Biochemist: How does a small helical protein grip a surface where hydrophobic side chains lie among charged groups and exposed backbone, all of which must give up water to be covered? That is the problem on the ferredoxin-type protein NapG from Haemophilus influenzae.

The target sequence is: REGVPLRPPFALQDAKAFSAACIRCGQCVQACPYDMLHLASLLSPVEAGTPYFIARDKPCEMCPDIPCAKACPSGALDRQATDINESRMGLSVLLDHETCLNYQGLRCDVCYRVCPLIDKAITLETQHNPRSDKHALFIPTVHSDACTGCGKCEQACVLEEAAIKILPMDLAKGMLGKHYRLGWEEKAKAGHSLAPKDMISLPTRTPEGTTVIPEPAEPVLAPILGSGK

The 70-residue minibinder starts as: LRRLIRILRFLIRKGKDYNKYKAEYFYRIYKRLKGYGDFPIYERNVEKYYKKGDYKKTIYVIYIYALNLQ

In silico complex, binder last:
């Protein structure tokens, strides 16, 4: 299985606390009706028998009844959880500089449309399209206060290597966990030349050389055209 | 074309029932649209996912193709 292993819904947030509390019984794996949870093998970077999922392979379906956590006997998953929307399996991050179709001037909103918390955890934000004056870029933007890390966006991305990915909360908070540094860390260590200017996820910047043209005074001709808009 | 996009958006929001029958239905519609866009990567990906039996991704790429024809 390829990808960053994620902990089940309502797992203890501290990785060491989760590892210590989990008795590796497999009850959460058996309880998942979508078979998205797996037990780590002996070859896994986590301890054998530890439950995990790979968002790119099979995401969490965000079951309202949270059967995985309710099946946990040890408290590694919170049995008392009642609202799946409060789970924090990770955080979706758009790595949007080179691979996302929207930054290439094409239209794609699949990750937005599959999100179970559409318009709360993910929105489409407009930006000037330097390649076309006919269409704005529509940038999928994840909101960390609402995203549960379910992985539906990553699984749905049509690219061979997904442009949007779920990171464990430790990695996503800007202070990368030393154990989970991914390919972007290696790009950063290479002196940046692998990464776009500014950042992998250009958070709020207009790229160098992009002209941000104030919208010209639009001729407001609605009365003449009878468009009714 | 707008109707096709609306139907596909509804299916994507519903998030289930990505079976062979639906994939074949939209693939036939896509075949009539193939070539009108200058999107060879998408055309290759539709064929790739359809051959693999990845009906979910097949439908997604057909949706993106239609969206960019609009």
């Amino acid at each position: 299985r390829e990808g960053v292993p994620l902990r089940p819904p309502f797992a203890l947030q501290d990785a060491k606390a989760f590892s210590a509390a989990c008795i590796r019984c497999g009850q959460c794996v058996q309880a998942c009706p979508y078979d998205m949870l797996h037990l780590a093998s002996l070859l896994s970077p986590v301890e054998a028998g530890t439950p995990y999922f790979i968002a790119r392979d099979k995401p969490c379906e965000m079951c309202p009844d949270i059967p995985c956590a309710k099946a946990c006997p040890s408290g590694a998953l919170d049995r008392q959880a009642t609202d799946i929307n409060e789970s924090r399996m990770g955080l979706s991050v758009l790595l949007d500089h080179e691979t996302c179709l929207n930054y290439q001037g094409l239209r794609c909103d699949v990750c937005y449309r599959v999100c179970p918390l559409i318009d709360k955890a993910i929105t489409l934000e407009t930006q000037h399209n330097p390649r076309s004056d006919k269409h704005a870029l529509f940038i999928p933007t994840v909101h960390s206060d609402a995203c549960t890390g379910c992985g539906k966006c990553e699984q749905a991305c049509v690219l061979e290597e997904a442009a949007i990915k779920i990171l464990p909360m430790d990695l996503a908070k800007g202070m990368l966990g030393k154990h989970y540094r991914l390919g972007w860390e290696e790009k950063a260590k290479a002196g940046h030349s692998l990464a776009p200017k500014d950042m992998i996820s250009l958070p709020t910047r207009t790229p160098e050389g992009t002209t941000v043209i104030p919208e010209p005074a639009e001729p407001v001709l609605a009365p003449i055209l009878g468009s009714g808009k | 074309l707008r109707r096709l996009i609306r139907i596909l958006r509804f299916l994507i929001r519903k998030g289930k029932d990505y079976n062979k029958y639906k994939a074949e239905y939209f693939y036939r519609i896509y075949k009539r649209l193939k070539g009108y866009g200058d999107f060879p990567i998408y055309e290759r990906n539709v064929e790739k996912y359809y051959k693999k039996g990845d009906y979910k991704k097949t439908i997604y790429v057909i949706y993106i193709y239609a969206l960019n024809l609009q």

Structural biologist: All structures and binding effects here are computed from models, not measured. Each candidate is compared with the parent sequence, meaning the best design so far.

Biochemist: What does I7R/F10Y/G15N do to the binder?

Structural biologist: It is computed to be unfavorable. None of these positions had a steady partner. In helix 1, R7 now forms a salt bridge with target E215 and Y10 grazes target K229, while loop residue N15 hydrogen-bonds to the backbone of target I224. But the binder shifts, and its R9 and I12 stop packing against target R113, which may outweigh the gains.

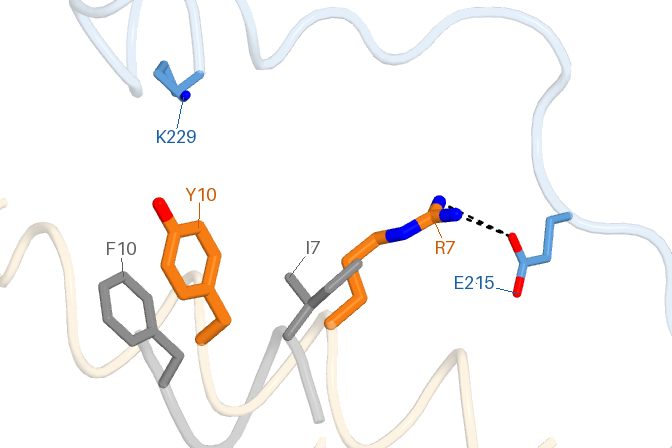
I7R and F10Y with target E215 and K229, showing old side chains in gray, new ones in orange and target residues in blue. Here and below, any dashes link polar atoms that lie close in one sampled model; the description keeps to bonds found in a majority of the models.

Biochemist: And K57V/Y63H/L67D, in helix 4?

Structural biologist: That is computed to be strongly unfavorable, with no reliable placement of the binder. In the parent sequence, K57 hydrogen-bonds to the backbone of target Q155, Y63 to target D109 and R113, and L67 rests against target R107. Shorter side chains may lose that reach, and aspartate is costly to bury, but no mutation can be blamed individually.

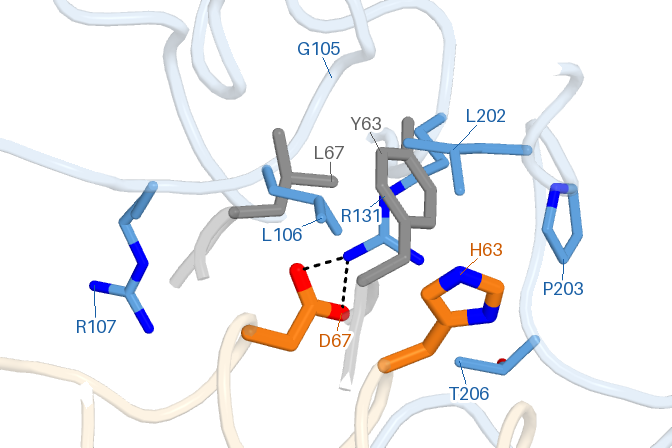
Y63H and L67D, with target residues including L106, R107 and R131.

Biochemist: What about V61Y alone, in the same helix?

Structural biologist: It too is computed to be strongly unfavorable. V61 sits against target V158, and with tyrosine no dependable pose emerges. The larger ring may be hard to accommodate in this particular sequence.

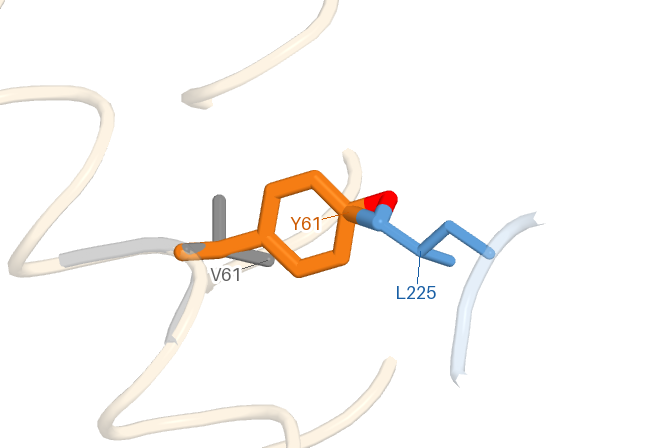
V61Y with target L225, the old binder overlaid on the new pose.

Biochemist: How does R13W/F39M/K56L fare?

Structural biologist: The combination is computed to be strongly unfavorable, leaving the binding mode uncertain. R13 in helix 1 normally hydrogen-bonds to the backbone of target R113 and C115, K56 in helix 4 to target Q155, and loop residue F39 brushes target L106. Replacing both charged donors with hydrophobic side chains plausibly hurts.

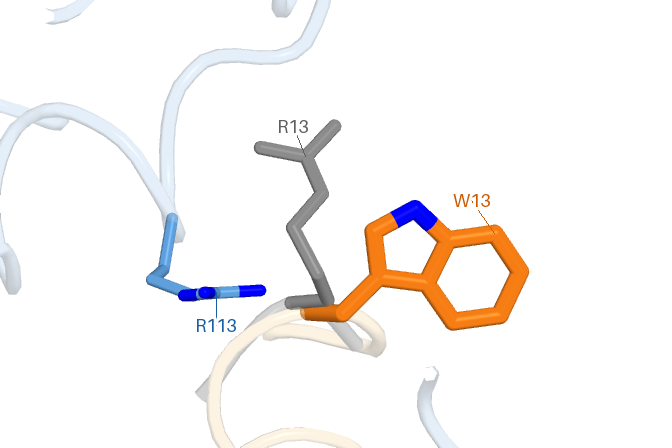
R13W with target R113.

Biochemist: What happens with I7R/K57R/V61Y?

Structural biologist: This candidate is computed to be slightly favorable and becomes the parent sequence. In a shifted pose, Y61 keeps valine's packing against target V158 and adds a hydrogen bond to its backbone. R57 gives up lysine's contacts with target Q155 and A156 but stays near the like charge of target R56, and position 7 still has no steady partner. Binder K48 gains a salt bridge to target E160, while Y63 loses its bond to target R113. Since V61Y alone fares badly, its effect appears to depend on the accompanying mutations.

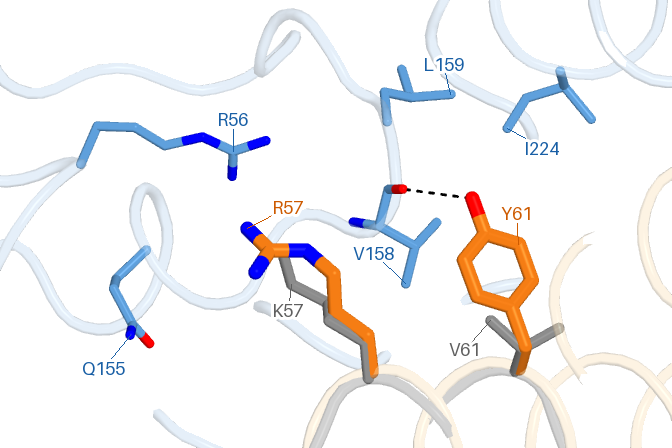
K57R and V61Y, with target residues including R56, Q155 and V158.

Biochemist: From there, what about L11I/G15N/K56R?

Structural biologist: It is computed to be neutral and is not kept. N15 gains a hydrogen bond to target E61 and packing against target K152, while position 11 stays unengaged. Binder R56 only grazes target Q155, where lysine made a hydrogen bond. The pose moves and binder R13 and L67 each lose backbone bonding, so gains and losses may cancel.

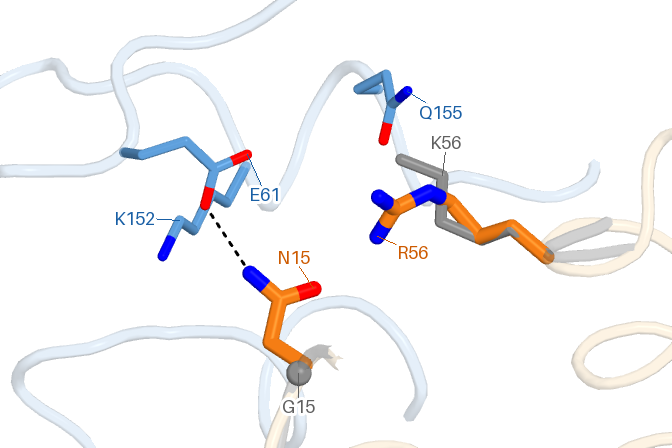
G15N and K56R with target E61, K152 and Q155.

Biochemist: And P40D, in helix 3?

Structural biologist: Also computed to be neutral, so proline stays. Neither residue steadily touches the target. The binder shifts, bringing its L1 against target P219 and L221 but breaking the salt bridge from its K48.

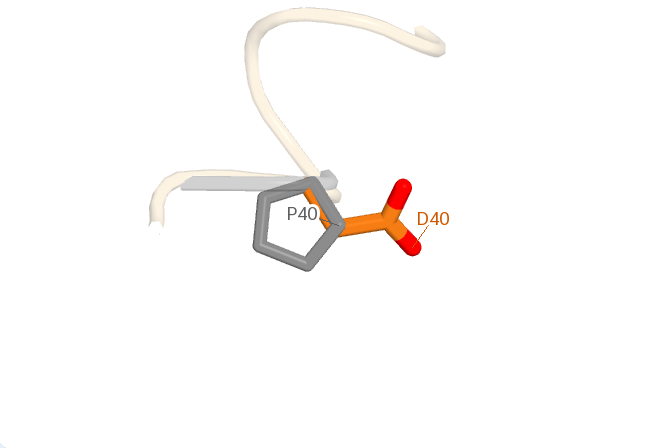
P40D, with no target residue near enough to draw.

Biochemist: What does R13Y do?

Structural biologist: The mutation is computed to be unfavorable. Arginine bonds to the backbone of target R113 and C115 and leans on target I118, whereas tyrosine merely skims R113. A flexible guanidinium can donate to several carbonyls at once, which a rigid phenol probably cannot reproduce.

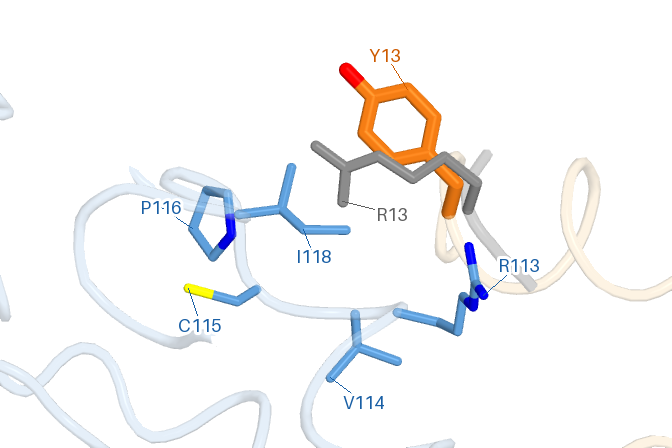
R13Y with target R113, V114, C115, P116 and I118.

Biochemist: How about F10Y/L11I/K56R?

Structural biologist: It is computed to be favorable, and all three are carried forward. The pose shifts, and binder R56 packs against target Q155 in place of lysine's hydrogen bond. Positions 10 and 11 have no steady target contact before or after, so the contacts do not explain the gain.

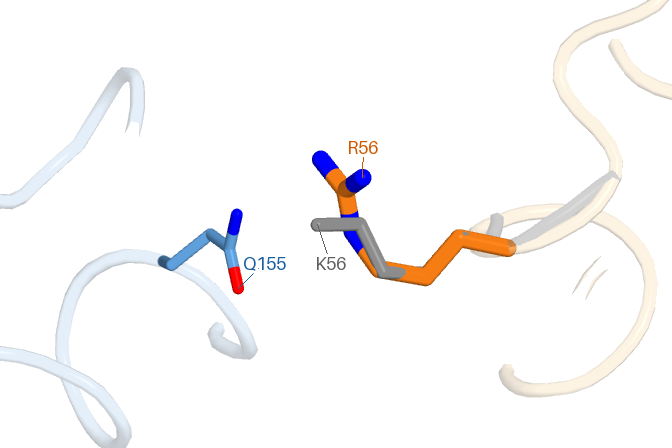
K56R with target Q155.

Biochemist: And G15N by itself?

Structural biologist: Here it is computed to be favorable and joins the parent sequence. Where glycine had no lasting contact, asparagine settles against target V114. Binder Y36 reaches target T211 and Y63 regains its bond to target R113, although binder R9 loses a salt bridge to target D109. The added side chain may fill a gap, but it finds different partners in the earlier combinations, so the benefit probably depends on context.

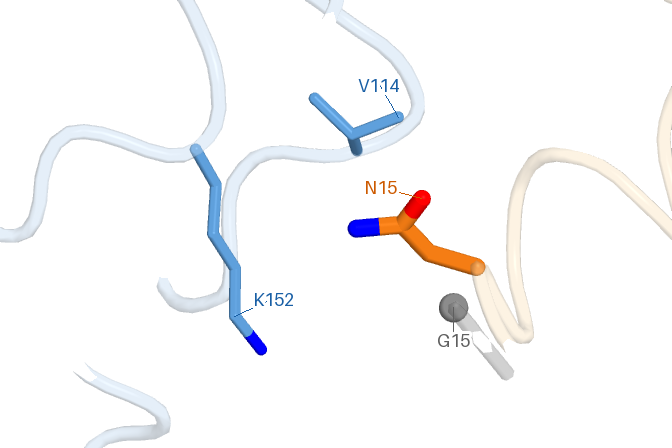
G15N with target V114 and K152.

Biochemist: What follows from Y21Q/Y25K/Q70L?

Structural biologist: The set is computed to be neutral and is dropped. In helix 2, position 21 stays out of contact, while K25 trades tyrosine's packing against target L221 for proximity to the like-charged target K229. Terminal residue 70 brushes target R107 and H135 either way. The shifted pose restores binder R9's salt bridge, perhaps compensating.

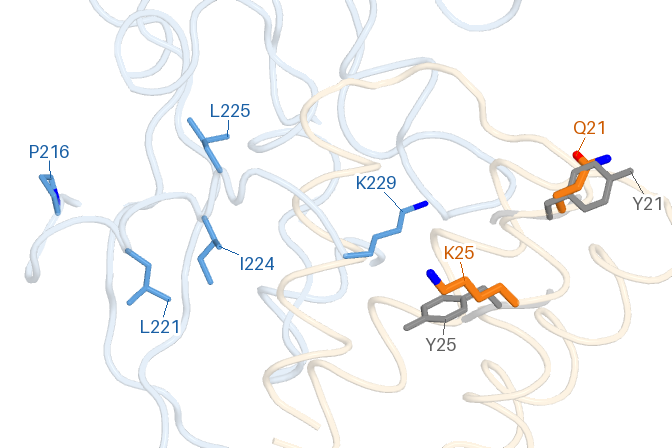
Y25K and Y21Q, with target residues including L221 and K229.

Biochemist: What about R3N, in helix 1?

Structural biologist: That is computed to be neutral, and R3 remains. Arginine only grazes target E215 and asparagine has no steady partner, so little seems at stake there, even though the pose moves.

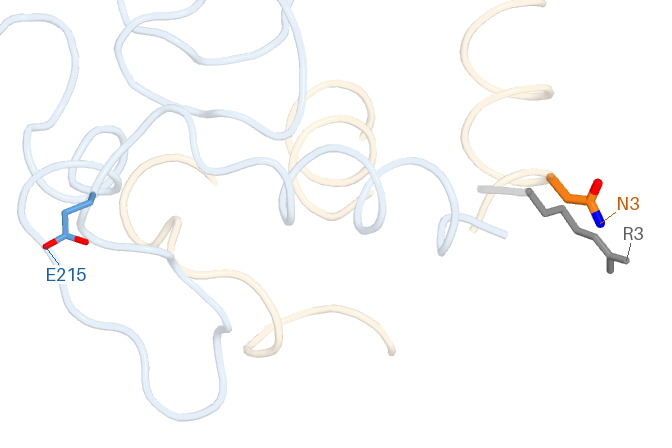
R3N with target E215.

Biochemist: And Y25F?

Structural biologist: It is computed to be strongly unfavorable. Y25 lies against target L221, and with phenylalanine the binder cannot be placed reliably. Only a hydroxyl is removed, yet lysine is tolerated here alongside other mutations, so the contacts leave this result unexplained.

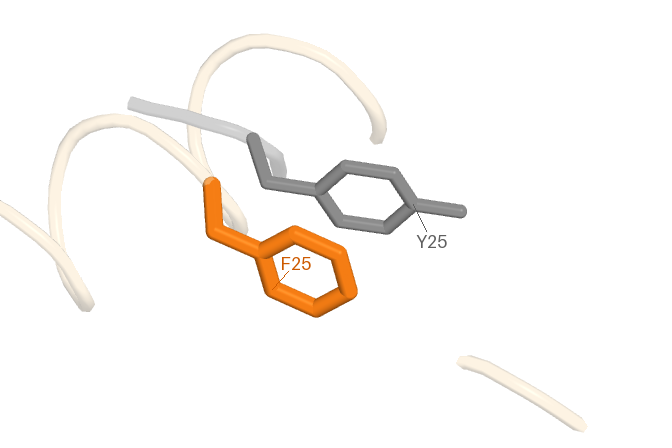
Y25F, the old binder overlaid on the new pose, with no target residue near enough to draw.

Biochemist: How does N15D/Y25F/F26Y compare?

Structural biologist: This is also computed to be strongly unfavorable, without a trustworthy pose. In the parent sequence, N15 meets target V114 and Y25 meets target L221, while neighboring F26 has no steady partner. Y25F alone could account for the outcome, so we learn little about the other two.

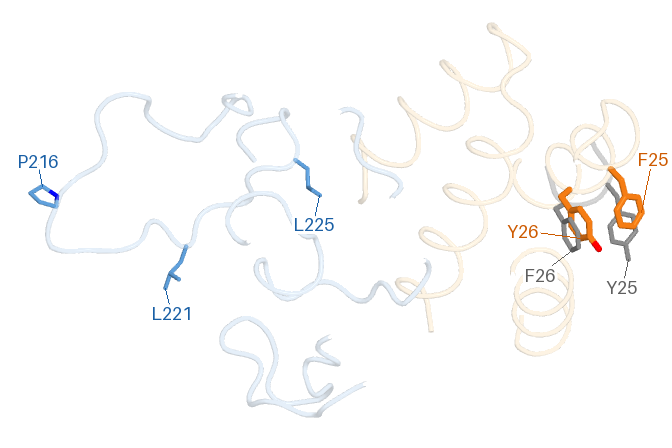
Y25F and F26Y with target P216, L221 and L225.

Biochemist: What does K22L do, in helix 2?

Structural biologist: It is computed to be unfavorable. Lysine lightly touches target I224, and leucine makes no steady contact. Elsewhere, despite some new contacts, binder Y36 leaves target T211, Y42 leaves target L106, and L67 loses its backbone bond to target R107, suggesting an indirect cost.

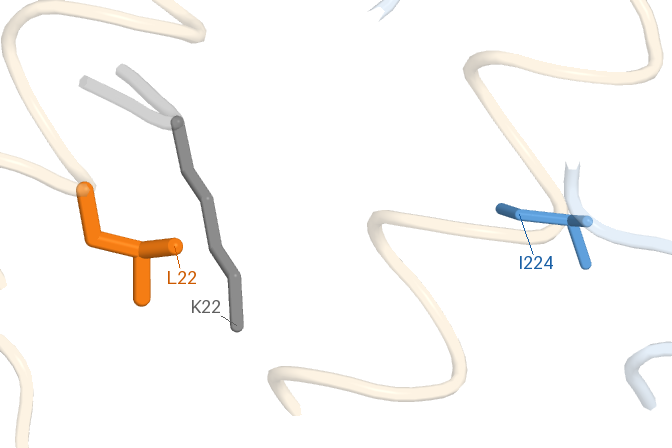
K22L with target I224.

Biochemist: Which design is best overall?

Structural biologist: The one carrying I7R/F10Y/L11I/G15N/K56R/K57R/V61Y. It is computed to be far more favorable than the start, with moderate confidence in its predicted interface.

Its sequence is: LRRLIRRLRYIIRKNKDYNKYKAEYFYRIYKRLKGYGDFPIYERNVEKYYKKGDYRRTIYYIYIYALNLQ

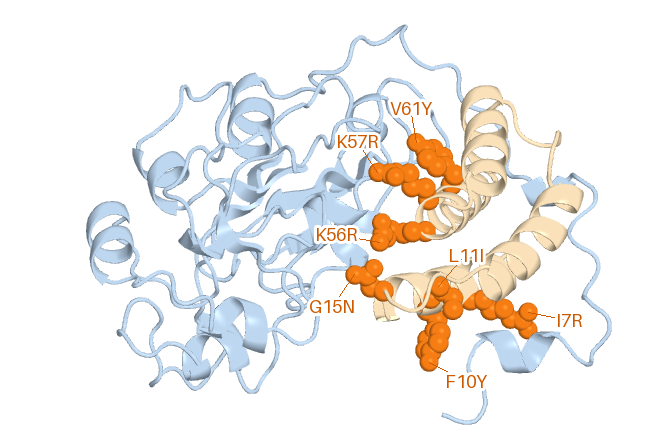
The whole final complex, with the target pale blue, the binder pale orange and side chains that differ from the start as orange spheres.

Biochemist: So what does this target want from a binder?

Structural biologist: The predictions favor a helix 4 that combines hydrophobic packing with hydrogen bonding. Aromatic Y60 and aliphatic I64 cover the target patch of C108, V110, A156 and V158. Tyrosine does both jobs at position 63, against target D109, V110 and R113, and at 61, against target V158, though Y61 is favored only in designs also carrying R7 and R57. Binder L67 and N68 hold target R107 through packing and backbone bonds.

Around that core, they favor arginine at binder position 13 for the target backbone at R113 and C115, and, in this setting, asparagine at 15 against target V114. Binder Y42 covers target L101 and L106, Y25 covers target L221, and K48 and Y49 supply polar partners for target E160.

They argue against aromatic replacements at binder position 13, phenylalanine at 25, leucine at 22 and the combination K57V/Y63H/L67D. Because the pose moves readily, each mutation is best judged in the sequence that will carry it.